# Replacing side chains on a nanobody against a TOBE domain protein

The starting design was a nanobody (VHH) modelled against strands and adjoining loops of a TOBE domain-containing protein from Gammaproteobacteria. All structures and binding outcomes here are computer predictions, not measurements.

Target sequence: MPQISARNQFLGRVTGLNLGPINAEVSVDIGGGDRMTALITRGSVENLGLQEGSEVQALVKASSVIIVAGEPKLKLSARNQLRGTVADCRKGAVNGEITLQLAGGKTVTATITNASIDALALKEGDPAVAVIKSSSVILGVAL

Starting nanobody: EVQLVESGGGLVQAGGSLRLSCVASGITLAGKILAWYRQPPGNERDWVATIIRDKTAYADSVKGRFTVSRDNAKNTLYLQMNSLEPEDTATYYCWDETNNIWGQGTLVTVSS

Residues are numbered sequentially along each chain, not by an antibody scheme.

The binder's CDR2 loop supplied much of the interface. Its Ile52 lay against target Asp88 and Thr99, and its Ala57 against target Gln101. Binder Arg53 formed a salt bridge with target Asp88 while resting against the like-charged Arg90, and binder Lys55 paired with target Glu124.

In CDR3, Glu97 hydrogen-bonded to the backbone and side chain of target Thr107, and Asn99 touched target Pro2. From the framework, Trp47 covered target Gln101, Gly104 and Gly105, and Val2 met target Met1.

## Trial 1: I52K, N99W and N100Q

Together, I52K, N99W and N100Q ranked far below the starting design. The variant could not be placed reliably on the target, so its contacts were unknown. Charged lysine may have disturbed the packing of Ile52 against target Asp88 and Thr99, or tryptophan may have crowded target Pro2, but the effects could not be separated.

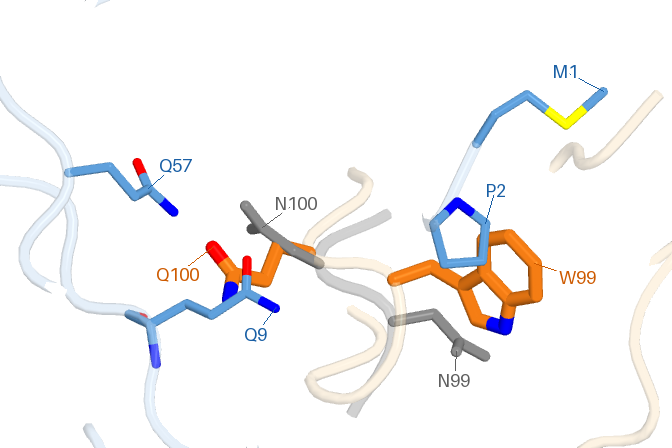
N100Q and N99W are laid onto the earlier pose near target Met1, Pro2, Gln9 and Gln57, with old side chains gray, new ones orange and target residues blue. Throughout, dashed lines are the polar contacts of just the one model drawn; the text goes by what most predictions agree on, which may be fewer bonds.

## Trial 2: R53K

R53K in CDR2 was predicted to be harmful. Arginine had paired with target Asp88 and leaned on Arg90, whereas the lysine variant had no dependable pose. Positive charge alone was apparently insufficient, perhaps because arginine's flat guanidinium group can both engage a carboxylate and stack against another arginine.

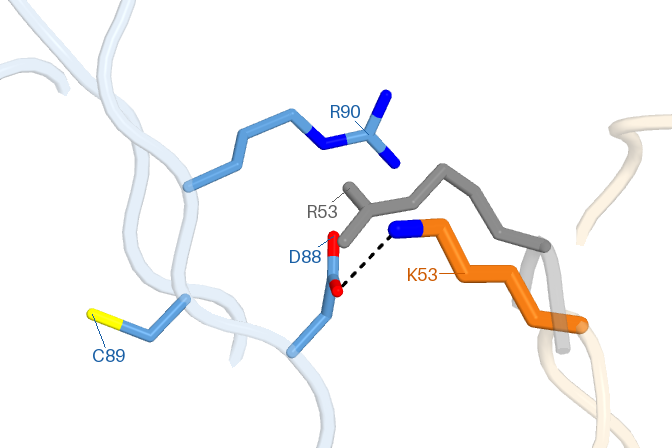
R53K is shown with target Asp88, Cys89 and Arg90.

## Trial 3: N100Q

On its own, N100Q ranked higher and became the running best. In CDR3, Asn100 had only grazed target Gln9 and Gln57. Glutamine, one methylene longer, packed against the first and hydrogen-bonded to the second, suggesting that reach mattered. Elsewhere, binder Tyr37 gained packing and a hydrogen bond with the backbone of target Gly105, and binder Lys55 settled against target Asp88.

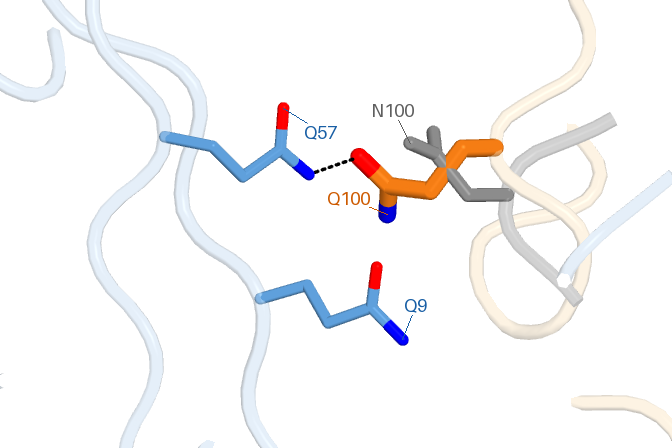
N100Q is shown with target Gln9 and Gln57.

## Trial 4: I33H

I33H in CDR1 ranked worse than the running best. Isoleucine had skimmed target Thr107 and Thr109, while histidine rested on target Thr99. However, binder Tyr37 lost its packing against target Gly105, as did binder Lys55 against target Asp88. Those losses may have outweighed the local gain.

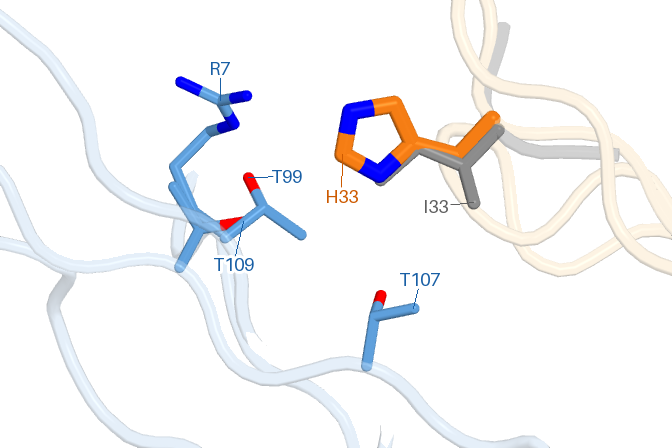
I33H appears near target Thr99, Thr107 and Thr109.

## Trial 5: A30S, E97V and Q100N

The combination of A30S, E97V and Q100N was predicted to be very harmful, and no trustworthy pose emerged. Ala30 in CDR1 had made no steady contact. Valine could not reproduce the hydrogen bonds from Glu97 to target Thr107, and Q100N undid the extension toward target Gln9 and Gln57. Either loss could have contributed.

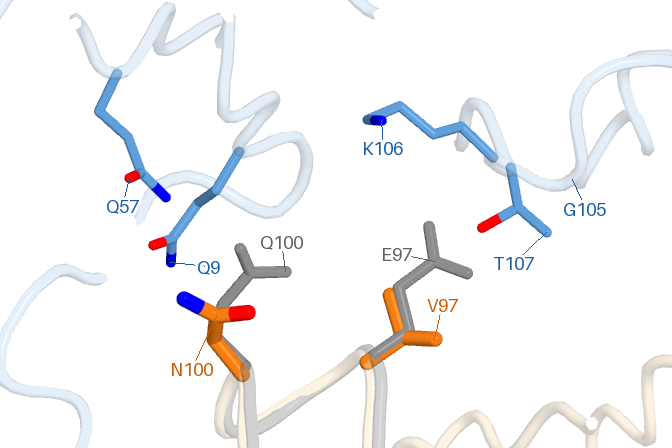
E97V and Q100N are laid onto the earlier pose near target Gln9, Gln57 and Thr107.

## Trial 6: A57P

With A57P in CDR2, the design ranked lower. Alanine and proline both sat against target Gln101, so the contacts did not explain the drop. Proline restricts the backbone and removes its amide hydrogen, which may have suited this stretch poorly.

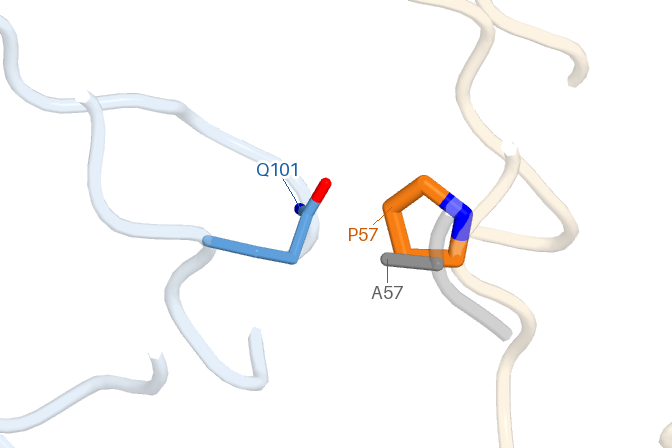
A57P is shown beside target Gln101.

## Trial 7: K55H

K55H was predicted to be helpful and joined N100Q in the running best. Lysine had touched target Asp88 and formed a salt bridge with Glu124. Histidine instead hydrogen-bonded to Glu124 and fitted against it and target Ala87 and Gln101. A compact polar ring may have suited this patch better than a flexible charged chain.

The gain came even though binder Tyr37 lost its contacts with target Gly105, and binder Trp47 no longer rested on target Gln101.

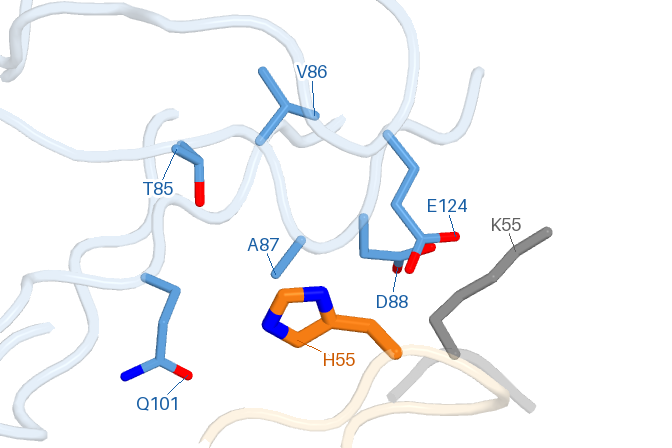
K55H appears among target Ala87, Asp88, Gln101 and Glu124.

## Trial 8: I33H

Tried on the new running best, I33H ranked about the same and was not kept. Histidine again turned glancing contacts into packing against target Thr99. The contacts it had cost in trial 4 were already absent, which may explain why the same replacement fared differently in this background.

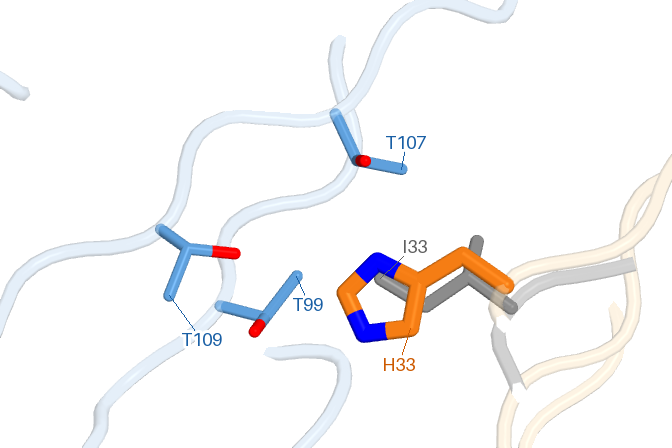
I33H is shown with target Thr99, Thr107 and Thr109.

## Trial 9: H55K, A57F and E97V

H55K, A57F and E97V together ranked far worse. Lys55 regained the salt bridge with target Glu124 but gave up histidine's packing, while Phe57 lay against target Ala87 and Gln101. Val97 lost the hydrogen bond to target Thr107 and scarcely reached it. A salt bridge also appeared between binder Glu44 and target Arg13. The new contacts apparently failed to offset the losses, although no single replacement could be blamed.

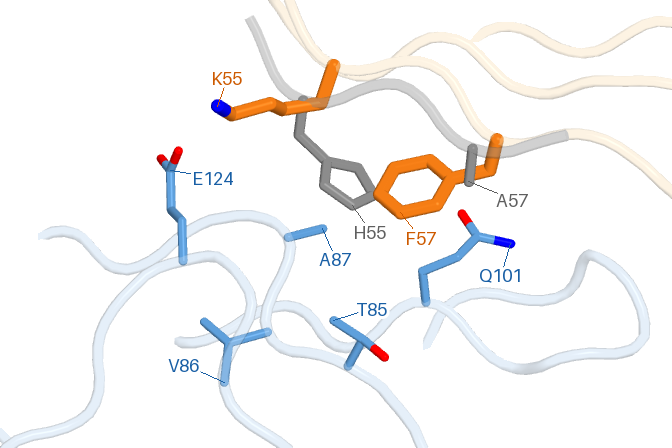
H55K and A57F appear near target Ala87, Gln101 and Glu124.

## Trial 10: R53Q

R53Q ranked lower than the running best. Neutral glutamine lost the salt bridge with target Asp88 and only brushed Arg90. Arginine's pairing and packing therefore seemed to be worth more than any relief from having two positive charges close together.

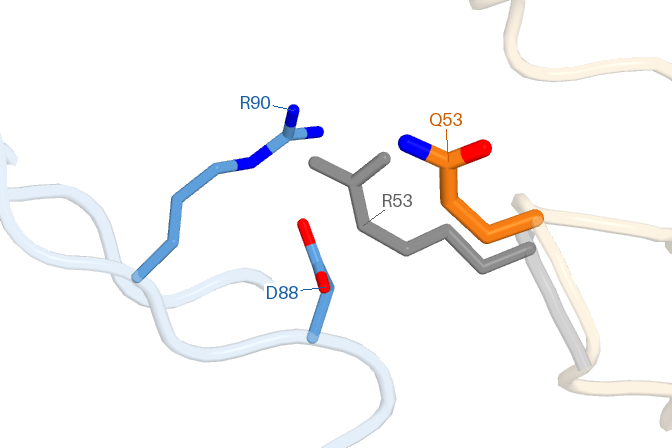
R53Q is shown with target Asp88 and Arg90.

## Trial 11: N99V

N99V in CDR3 was predicted to be harmless, but brought no gain and was dropped. Asn99 by then made only faint contact with target Pro2, and valine packed against that ring. This small nonpolar contact seemed to count for little.

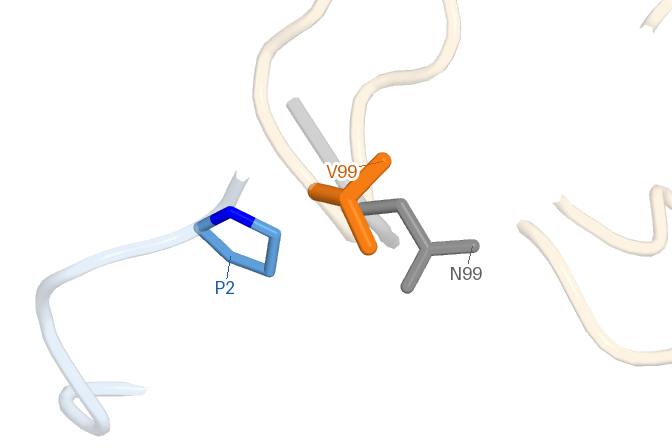
N99V is shown beside target Pro2.

## Trial 12: I52L, D54T and N99S

The design with I52L, D54T and N99S ranked better, and all three entered the running best. Ile52 had been only loosely touching the target, whereas leucine settled against target Asp88 and Thr99. Asp54 had lacked a steady contact, but threonine hydrogen-bonded to target Glu124. The hydrogen bond between binder His55 and that glutamate gave way to one involving the backbone. Ser99, like asparagine, hardly met target Pro2.

Closer packing and the removal of a negative charge near an acidic patch were plausible reasons, but none of the replacements was tested alone.

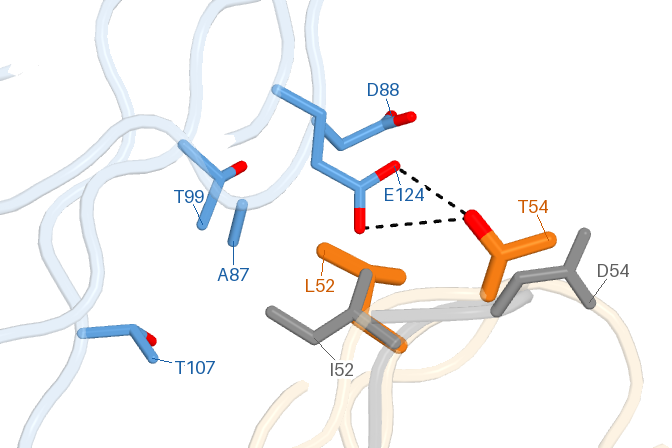
I52L and D54T appear with target Asp88, Thr99 and Glu124.

## Trial 13: R53N, H55N and Q100D

Combining R53N, H55N and Q100D was predicted to be strongly harmful, and left the pose uncertain. Asn53 could not form arginine's salt bridge with target Asp88. Asn55 lacked the ring that had lain against target Ala87 and Gln101, and Asp100 put a shorter, charged group where glutamine had met target Gln9. Several contacts may have weakened at once.

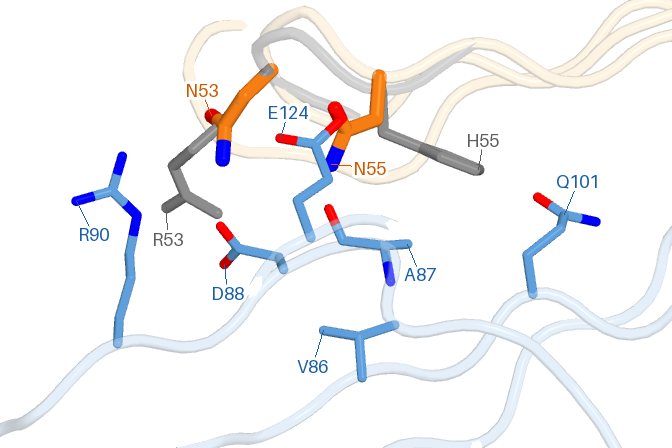
H55N and R53N are laid onto the earlier pose near target Asp88, Arg90, Gln101 and Glu124.

## Trial 14: T50H

T50H in CDR2 ranked far lower. Threonine had sat just within reach of target Gln101, Gly105 and Thr107, and the histidine variant could not be positioned with confidence. The larger ring may not have fitted, since light contact does not always mean spare room.

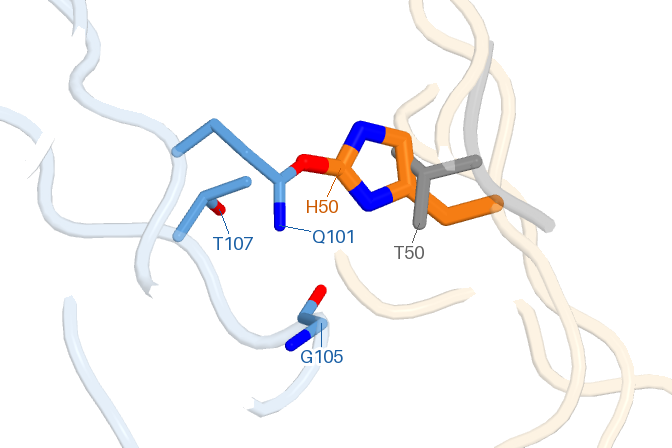
T50H is shown with target Gln101, Gly105 and Thr107.

## Trial 15: R53E, H55Y and Q100S

As a group, R53E, H55Y and Q100S ranked much worse, with no reliable pose. Reversing the charge at binder position 53 probably turned attraction to target Asp88 into repulsion. The bulkier Tyr55 near target Ala87 and Gln101, or the shorter Ser100 near target Gln9, could also have contributed.

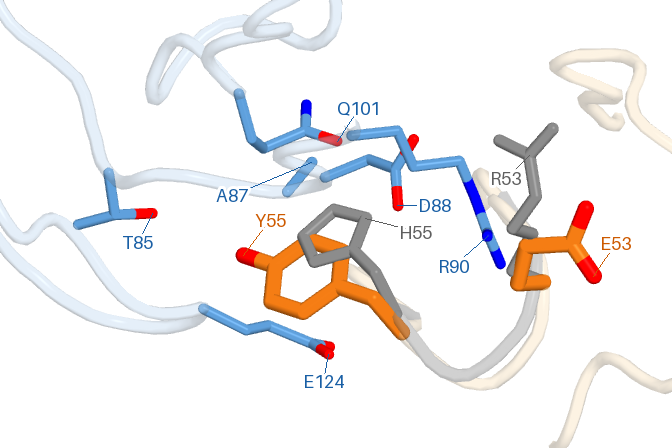
H55Y and R53E are laid onto the earlier pose near target Ala87, Asp88, Arg90 and Glu124.

## Trial 16: E97L

E97L alone was predicted to be very harmful. Glutamate had hydrogen-bonded to the backbone and side chain of target Thr107, and the leucine variant found no convincing placement. A hydrocarbon side chain cannot make those bonds. This suggested that they anchored CDR3, consistent with both combinations containing E97V.

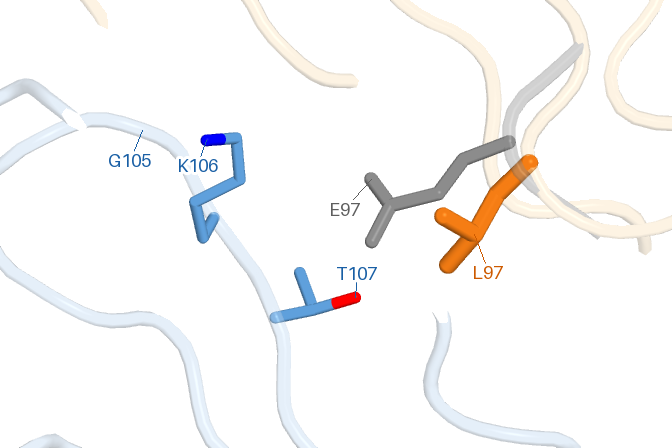
E97L is laid onto the earlier pose beside target Gly105, Lys106 and Thr107.

## Trial 17: H55K, E97D and Q100N

With H55K, E97D and Q100N, the design ranked far below the running best, and its pose was unresolved. Aspartate kept the charge of Glu97 but may have fallen short of target Thr107. The other replacements reversed the gains of trials 3 and 7, so aspartate's own effect remained unknown.

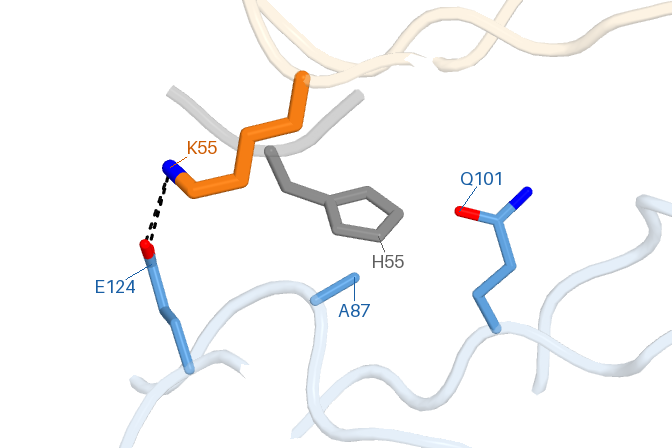
H55K appears with target Ala87, Gln101 and Glu124.

## Trial 18: L52V

L52V ranked about level with the running best, so leucine stayed. Valine kept the contact with target Thr99 and exchanged Asp88 for Ala87. Binder Thr50 gained packing against target Gln101 and a hydrogen bond to the Gly105 backbone. Binder His55 lost its contacts with Gln101 but gained a hydrogen bond to target Glu124, while binder Thr54 lost its own. These shifts appeared to cancel out.

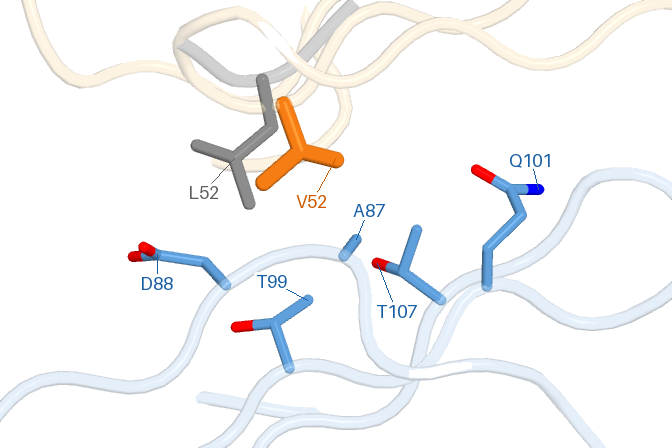
L52V is shown with target Ala87, Asp88, Thr99 and Gln101.

## The final design

The best design overall came from trial 12 and carried I52L, D54T, K55H, N99S and N100Q. It ranked far better than the start, and its interface was predicted with moderate confidence.

Final nanobody: EVQLVESGGGLVQAGGSLRLSCVASGITLAGKILAWYRQPPGNERDWVATILRTHTAYADSVKGRFTVSRDNAKNTLYLQMNSLEPEDTATYYCWDETSQIWGQGTLVTVSS

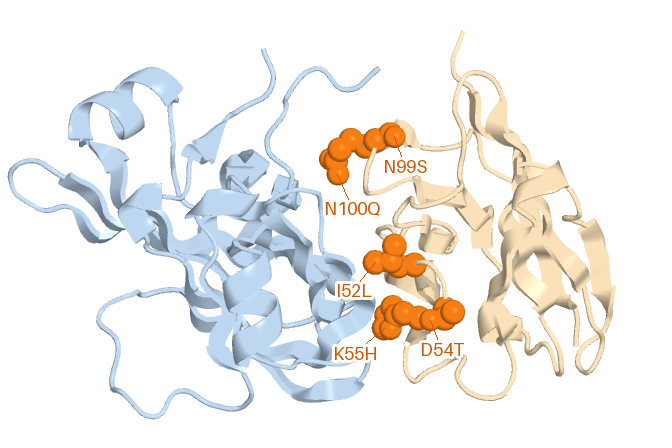
The whole final complex is shown with the target pale blue, the binder pale orange and the side chains that differ from the start as orange spheres.

## What this target wants from a binder

The predictions favored keeping two charged binder residues: Arg53 against target Asp88 and Arg90, and Glu97 hydrogen-bonded to target Thr107. Every variant that altered either ranked lower. They also favored histidine at binder position 55, among target Ala87, Gln101 and Glu124, and glutamine at 100, long enough to reach target Gln9.

Around these, the favored binder had an aliphatic leucine or valine at 52 against target Thr99, Ala57 against target Gln101, and Trp47, never varied, over target Gly104 and Gly105. Neutral Thr54 offered a hydrogen bond to target Glu124, though its benefit was not isolated. Binder position 99 appeared tolerant of small side chains.

The predictions argued against lysine or glutamine at binder position 53, nonpolar side chains at 97, histidine at 50 and proline at 57, and histidine at 33 was at best neutral. An added contact did not by itself improve predicted binding, so each is best weighed against what the rest of the interface gives up.